The target was the C-terminal cupin domain of a type II phosphomannose isomerase from a Candidatus Woesearchaeota archaeon: MKNQDFYSEKRPWGGYTLFADNEQCSVKILEVSGQLSLQSHNYREESWYVVSGKVEVLLGPVFADLDEIKKNLETVELNVGENIFIPVKHIHTMKNLGEKSALILEVSKGEYKEDDIIRYEDIYGRVK

The starting binder was a nanobody, numbered here sequentially along its chain: EVQLVESGGGLVQAGGSLRLSCVASGILTDDNYMAWYRQPPGNERDWVATIYRSMLYYADSVKGRFTVSRDNAKNTLYLQMNSLEPEDTATYYCWDADNNIWGQGTLVTVSS

Here is the predicted structure of the unmutated complex.
Amino acid sequence: MKNQDFYSEKRPWGGYTLFADNEQCSVKILEVSGQLSLQSHNYREESWYVVSGKVEVLLGPVFADLDEIKKNLETVELNVGENIFIPVKHIHTMKNLGEKSALILEVSKGEYKEDDIIRYEDIYGRVK
Amino acid sequence: EVQLVESGGGLVQAGGSLRLSCVASGILTDDNYMAWYRQPPGNERDWVATIYRSMLYYADSVKGRFTVSRDNAKNTLYLQMNSLEPEDTATYYCWDADNNIWGQGTLVTVSS
């Protein structure tokens, strides 16, 4: 397959290229120069694998309020070749730790629905 | 419309045990994200324990003493509380995160 046949999108934290999006899964390469929003998914789970670079991932359970969410986040540093699984209905974010963008393979599974993403904190002002 | 009703609270001596129940009016499955919270007298509501599928999470203050579980056949969430301390005195609430619904609470009083 050729890269010019794939959908790409810019985001405040970097961007991504979409390689597959069907009933079975979604496959993206994320280019992370900044930090993703603190978010959860109601219907989708994700795996993040570090293709290049280094990232910090925050991961934790859902709680009724933001202070409790933030108090219970675990911090994981991921280097090339390492991965992390993000279950459905779990709080997560990722931040680039290097001077160059990190490249992350994202495989996600579950139902695509309009209200899948909930954003809790976003340095770019996208909080609902 | 899902409703949650807690029961099993009461007066117990320190070191004792209680089992709380939370009965849902709708069908519970492993995909329901459920939690217990408690509100001590005159204080804010604090998180106690969470159950989602096979994942169990506990506040540090209750680890090793409390166990959350669920019986889907009875549409019931449980909180088994062992080695109770006076600091566990609170109204205990069941929370359905998916619908953001709370029960009315059940009072637990732990005496010295």

The site combined the target's Pro61 to Asp65 stretch, the helix after it, and a patch from Pro87 to His90. The nanobody met it with its three CDR loops and several framework residues. Every complex here was modelled, so structures and outcomes alike were predictions, not measurements.

We began with the binder mutant p.Leu28Ile+p.Tyr33Leu+p.Asn99Arg. Leu28 and Asn99 had no lasting contacts, while Tyr33 in CDR1 lay against target Val62 and Lys89 and hydrogen-bonded to the Val62 backbone. Relative to the start, predicted binding improved, and this became the running best. Leu33 kept the packing without the hydrogen bond; Ile28 and Arg99 made no lasting contact. Binder Arg45 gained a salt bridge to target Asp65, though binder Glu44 and Asp46 now neared like charges on target Asp67 and Glu68. No single mutation could take the credit.

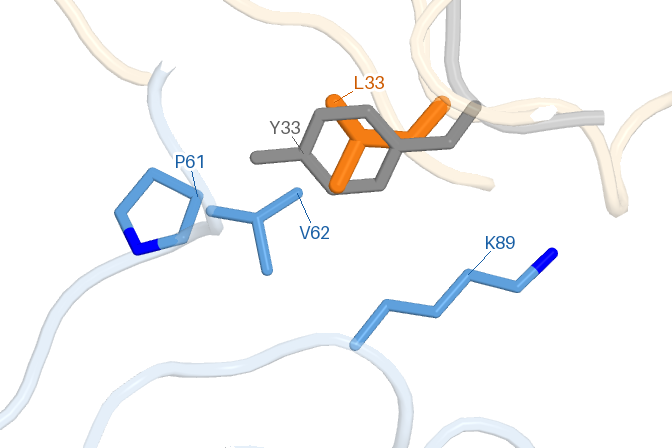
Here p.Tyr33Leu appears beside target Pro61, Val62 and Lys89, with the old side chain gray, the new orange and the target blue. Each close-up shows one of several predicted models, with close polar atoms joined by dashes; a bond that most other predictions lack is treated as absent in the text.

Next came p.Arg53Glu+p.Leu56Ile+p.Tyr57Phe, all in CDR2. Only Tyr57 had engaged the target, resting on Pro61 and His90 and hydrogen-bonding to His90. With these mutations, predicted affinity fell sharply. None of the new residues held a contact, and binder Leu33 lost target Val62. Phenylalanine lacks tyrosine's hydroxyl, a plausible but unisolated cause.

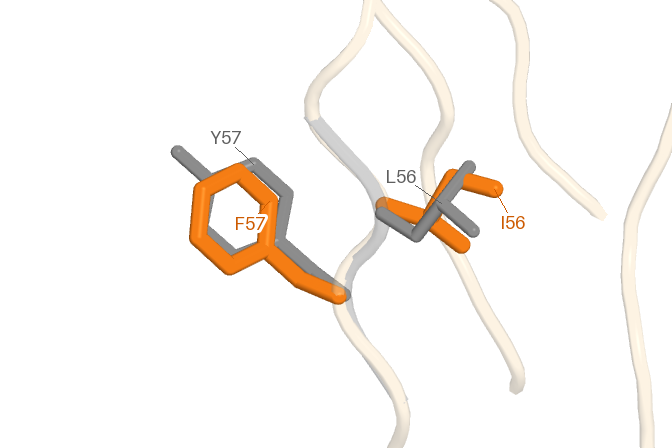
The mutations p.Tyr57Phe and p.Leu56Ile, with the old binder overlaid on the new pose.

In p.Leu33Ile+p.Thr50Gly+p.Tyr52Phe, Leu33 had touched target Val62 and Lys89, while CDR2's Thr50 and Tyr52 had touched Pro61 and Lys89 respectively. Modelled binding afterwards was much weaker. The pose shifted: Ile33 met target Pro61, Phe63 and Lys89, Phe52 met Pro61 and His90, and Gly50 lost contact. Binder Asp31 and Tyr37 lost their hydrogen bonds to target Lys89 and Ala64, and the new contacts apparently could not compensate.

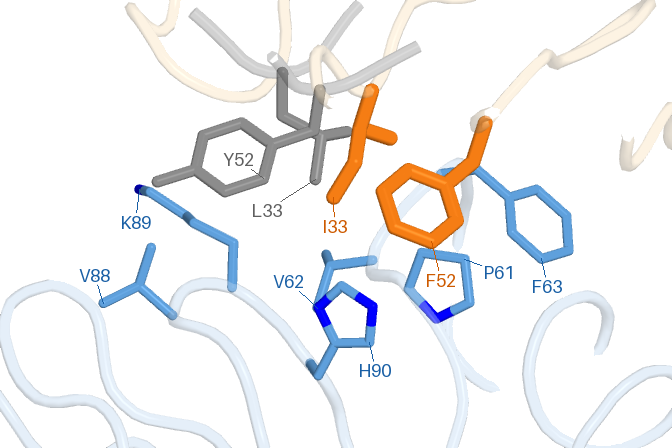
The mutations p.Leu33Ile and p.Tyr52Phe among target Pro61 to Phe63 and Val88 to His90.

The mutant p.Leu33Ile+p.Tyr57Phe+p.Asp98Ser altered the residues on target Val62 and His90, along with CDR3's salt bridge to target Lys89. Once these were introduced, binding was expected to weaken greatly. No reliable complex emerged. Removing both a hydroxyl and a charge may have cost too much polar anchoring.

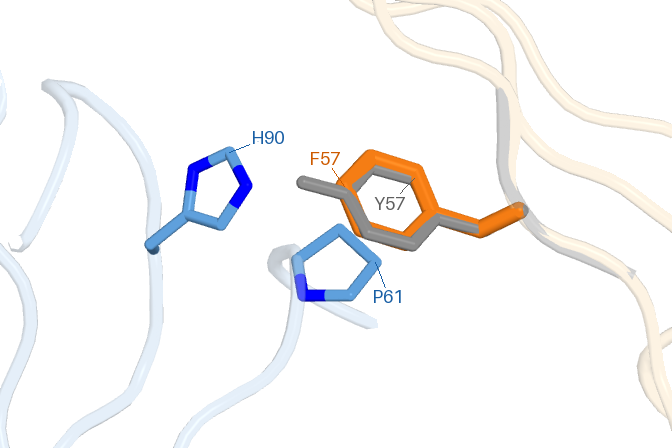
The mutation p.Tyr57Phe, overlaid on the earlier pose, near target Pro61 and His90.

The same positions, with the same contacts, changed in p.Leu33Phe+p.Tyr57Lys+p.Asp98Glu. Relative to the running best, it probably bound far worse. Its placement was uncertain, so no contacts could be read. Glutamate preserved the charge, but flexible lysine was perhaps a poor substitute for a ring.

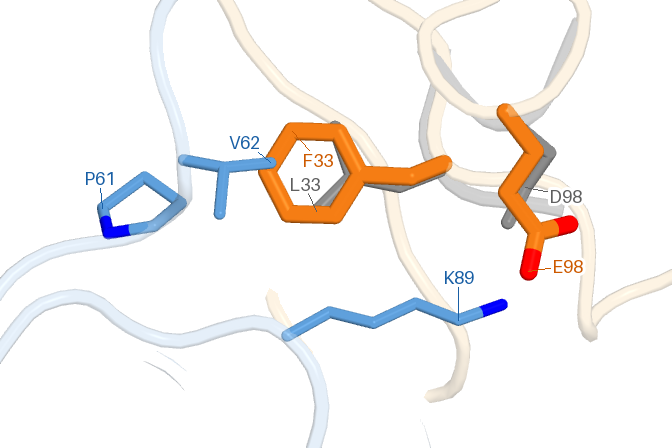
The mutations p.Leu33Phe and p.Asp98Glu, overlaid on the earlier pose, near target Pro61, Val62 and Lys89.

Then p.Trp95Ile replaced the CDR3 tryptophan covering target Val62, Phe63 and Ala64. In that event, predicted affinity dropped steeply. The model found no convincing arrangement. Isoleucine is hydrophobic too, so the site probably needed the indole's breadth.

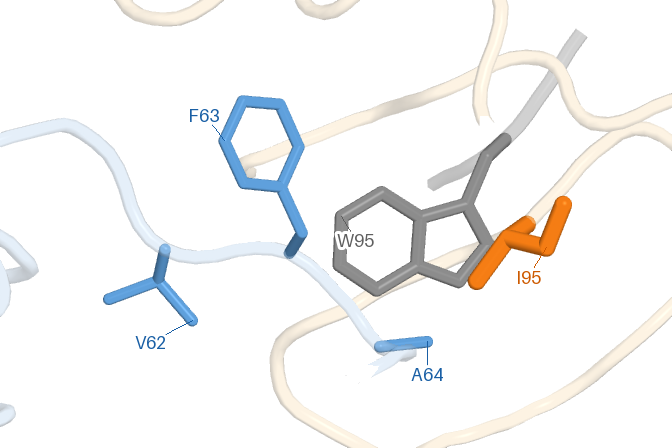
The mutation p.Trp95Ile beside target Val62, Phe63 and Ala64.

In p.Leu33Asn+p.Tyr57Arg+p.Ala97Pro, Leu33 had rested on target Val62 and Lys89, Tyr57 on Pro61 and His90, and CDR3's Ala97 had just grazed Val62. Computed binding afterwards was far weaker. Asn33 only brushed its partners, Arg57 kept Pro61 but lost His90, and Pro97 still grazed Val62. Polar side chains seemed ill suited to this largely nonpolar surface.

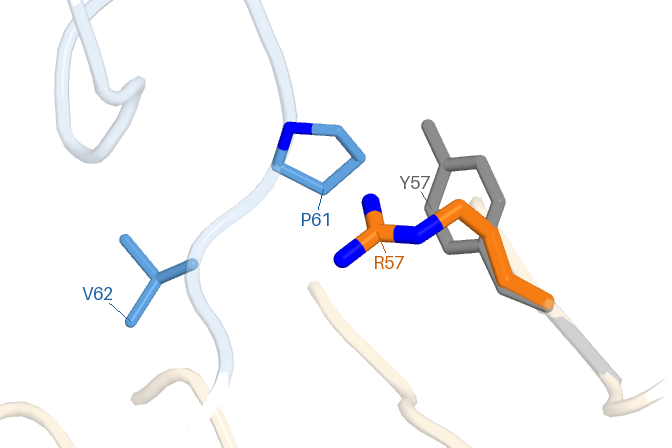
The mutation p.Tyr57Arg near target Pro61 and Val62, with the old binder overlaid on the new pose.

With p.Tyr57Ile, the residue on target Pro61 and His90 changed alone. When it was introduced, predicted binding deteriorated greatly. Ile57 touched target Pro61 and Phe63 but not His90, and binder Leu33 lost target Val62. Hydrophobicity alone apparently could not replace tyrosine's reach and hydrogen bond.

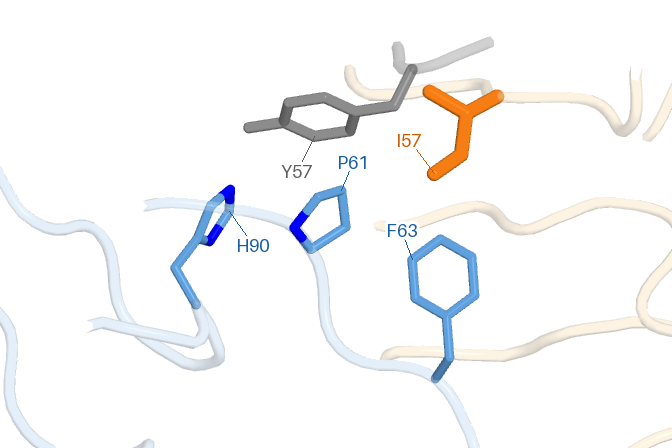
The mutation p.Tyr57Ile with target Pro61, Phe63 and His90.

Next, p.Thr50Val+p.Met55His+p.Trp95Gln changed the residues touching target Pro61, Pro87 and the Val62 to Ala64 stretch, respectively. Against the running best, it was predicted to bind much worse. It had no dependable pose. Losing Trp95 might have sufficed, judging by the earlier isoleucine.

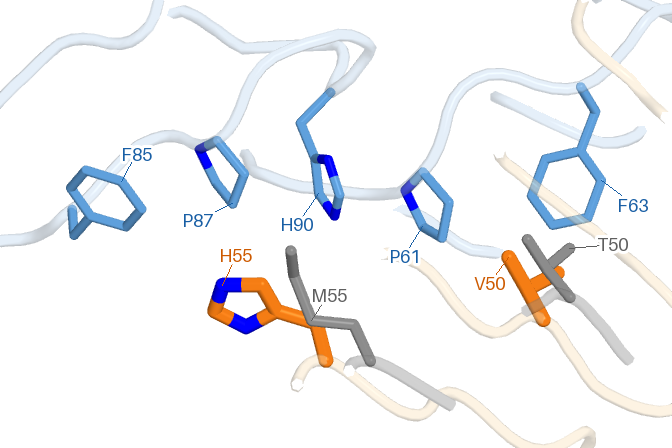
The mutations p.Met55His and p.Thr50Val with target Pro61, Phe63, Phe85, Pro87 and His90.

The mutation p.Tyr57Thr put a smaller hydroxyl-bearing residue where tyrosine had met target Pro61 and His90. Expected affinity decreased sharply. Thr57 held no contact, and binder Trp47 lost its backbone hydrogen bond to target Glu68. A hydroxyl probably helped only if carried far enough out.

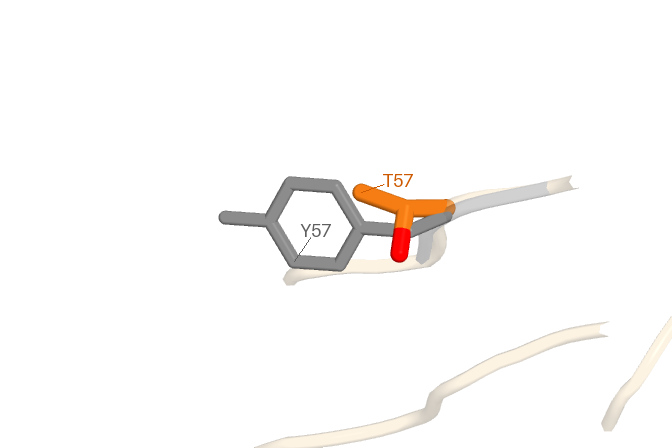
The mutation p.Tyr57Thr, with the old binder overlaid on the new pose.

Then p.Ala97Ser added a hydroxyl to the residue skimming target Val62. Predicted binding afterwards was stronger, and this became the running best. Ser97 still only skimmed Val62, so the contacts did not explain the gain.

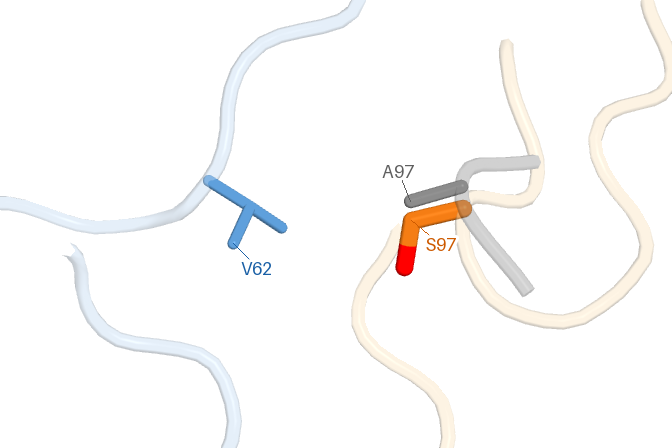
The mutation p.Ala97Ser beside target Val62.

With p.Thr50Ile, the residue against target Pro61 grew larger and nonpolar. Once it was introduced, modelled binding weakened. Yet Ile50 touched both Pro61 and Phe63, and binder Trp47 gained a hydrogen bond to target Asn72. Crowding or the missing hydroxyl might have mattered, but the contacts gave no clear reason.

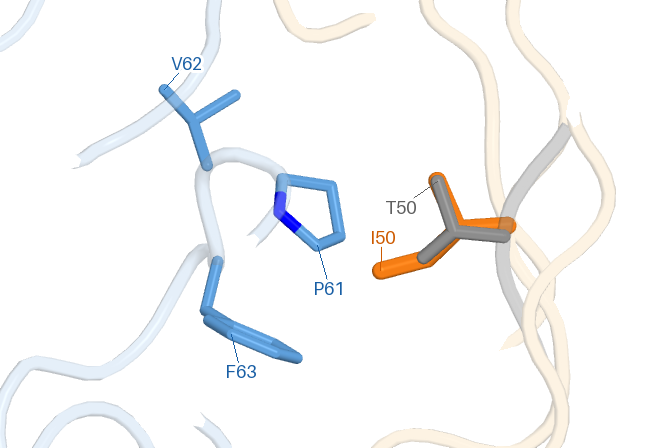
The mutation p.Thr50Ile with target Pro61, Val62 and Phe63.

In p.Tyr52Ile+p.Tyr57Phe+p.Ser97Asp, Tyr52 had by now spanned target Val88, Lys89 and His90, Tyr57 had held Pro61 and His90, and Ser97 had brushed Val62. Relative to the running best, it probably bound far worse. Ile52 lost His90, while Phe57 kept its packing without the hydrogen bond. Asp97 gained a salt bridge to target Lys89, but binder Asp31 lost its hydrogen bond there. The added charge pair seemingly could not offset the losses.

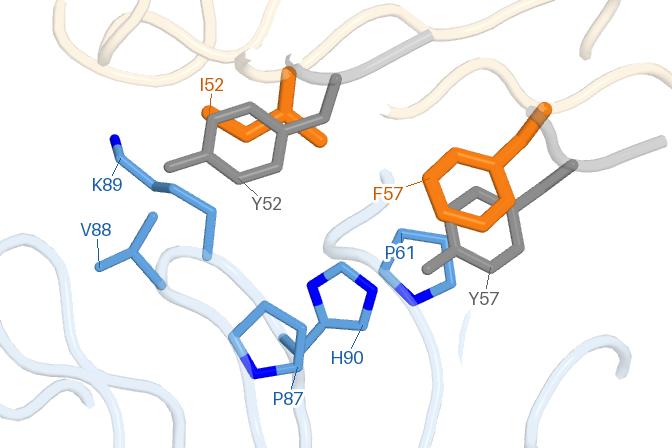
The mutations p.Tyr52Ile and p.Tyr57Phe with target Pro61 and Pro87 to His90.

The mutant p.Thr50Met+p.Tyr57Met+p.Ser97Val replaced hydroxyl-bearing residues at target Pro61, His90 and the edge of Val62. With these changes, predicted affinity plunged. No trustworthy complex formed. This fitted the other Tyr57 replacements, though the blame could not be divided.

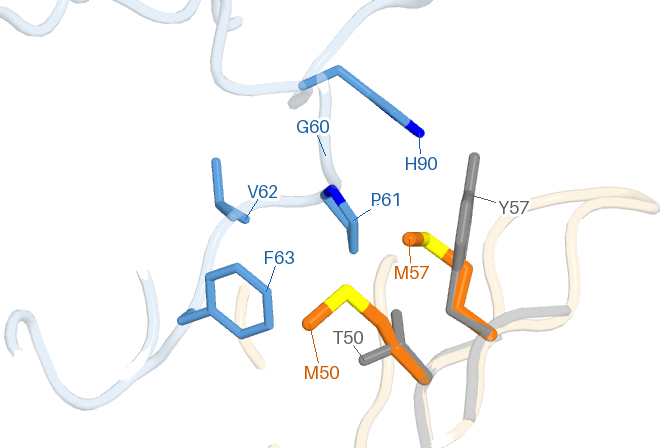
The mutations p.Tyr57Met and p.Thr50Met, overlaid on the earlier pose, near target Gly60 to Phe63 and His90.

In p.Leu33Val+p.Met55Phe+p.Asp98Glu, Leu33 had touched target Val62 and Lys89, Met55 had touched Pro87, and Asp98 had paired with Lys89. Computed binding afterwards was weaker. Glu98 kept the salt bridge and Phe55 added His90, but Val33 lost Val62, and binder Trp47 stopped resting against target Glu68. Valine may have been too short.

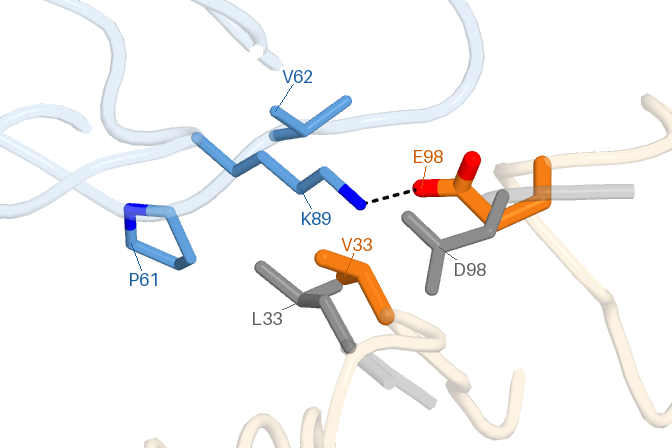
The mutations p.Leu33Val and p.Asp98Glu with target Pro61, Val62 and Lys89.

The mutation p.Leu33Trp enlarged the residue against target Val62 and Lys89. When it was introduced, binding was predicted to weaken greatly. The binder could not be placed with confidence. Tyrosine had fitted at the start, so tryptophan's double ring probably exceeded the available room.

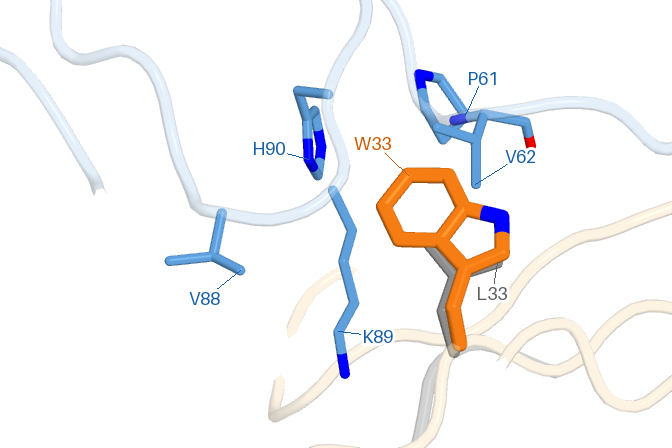
The mutation p.Leu33Trp, overlaid on the earlier pose, near target Pro61, Val62 and Val88 to His90.

The best design overall was therefore p.Leu28Ile+p.Tyr33Leu+p.Ala97Ser+p.Asn99Arg, predicted to bind far better than the start, with a confidently modelled interface: EVQLVESGGGLVQAGGSLRLSCVASGIITDDNLMAWYRQPPGNERDWVATIYRSMLYYADSVKGRFTVSRDNAKNTLYLQMNSLEPEDTATYYCWDSDRNIWGQGTLVTVSS

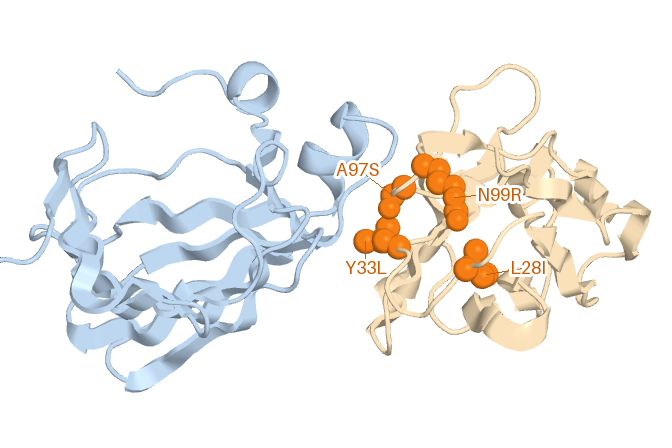
The final complex, with the target pale blue, the binder pale orange and the changed side chains as orange spheres.

So what did this target want? The predictions most clearly favored binder Trp95, a broad ring across target Val62 to Ala64, and Tyr57, resting on target Pro61 and hydrogen-bonding to His90. They also favored a medium-sized hydrophobic residue, leucine, at binder position 33, threonine over isoleucine at 50, and serine over alanine at 97.

Around that core, binder Asp31 and Asp98 held target Lys89, while binder Tyr52 and Met55 covered the Pro87 to His90 patch, though none was tested alone. In the framework, Tyr37, Trp47 and Trp102 lay along the target from Phe63 into the helix, and Arg45 paired with target Asp65. The predictions argued against replacing Tyr57 or Trp95, putting tryptophan at 33, or assuming that extra contacts meant tighter binding.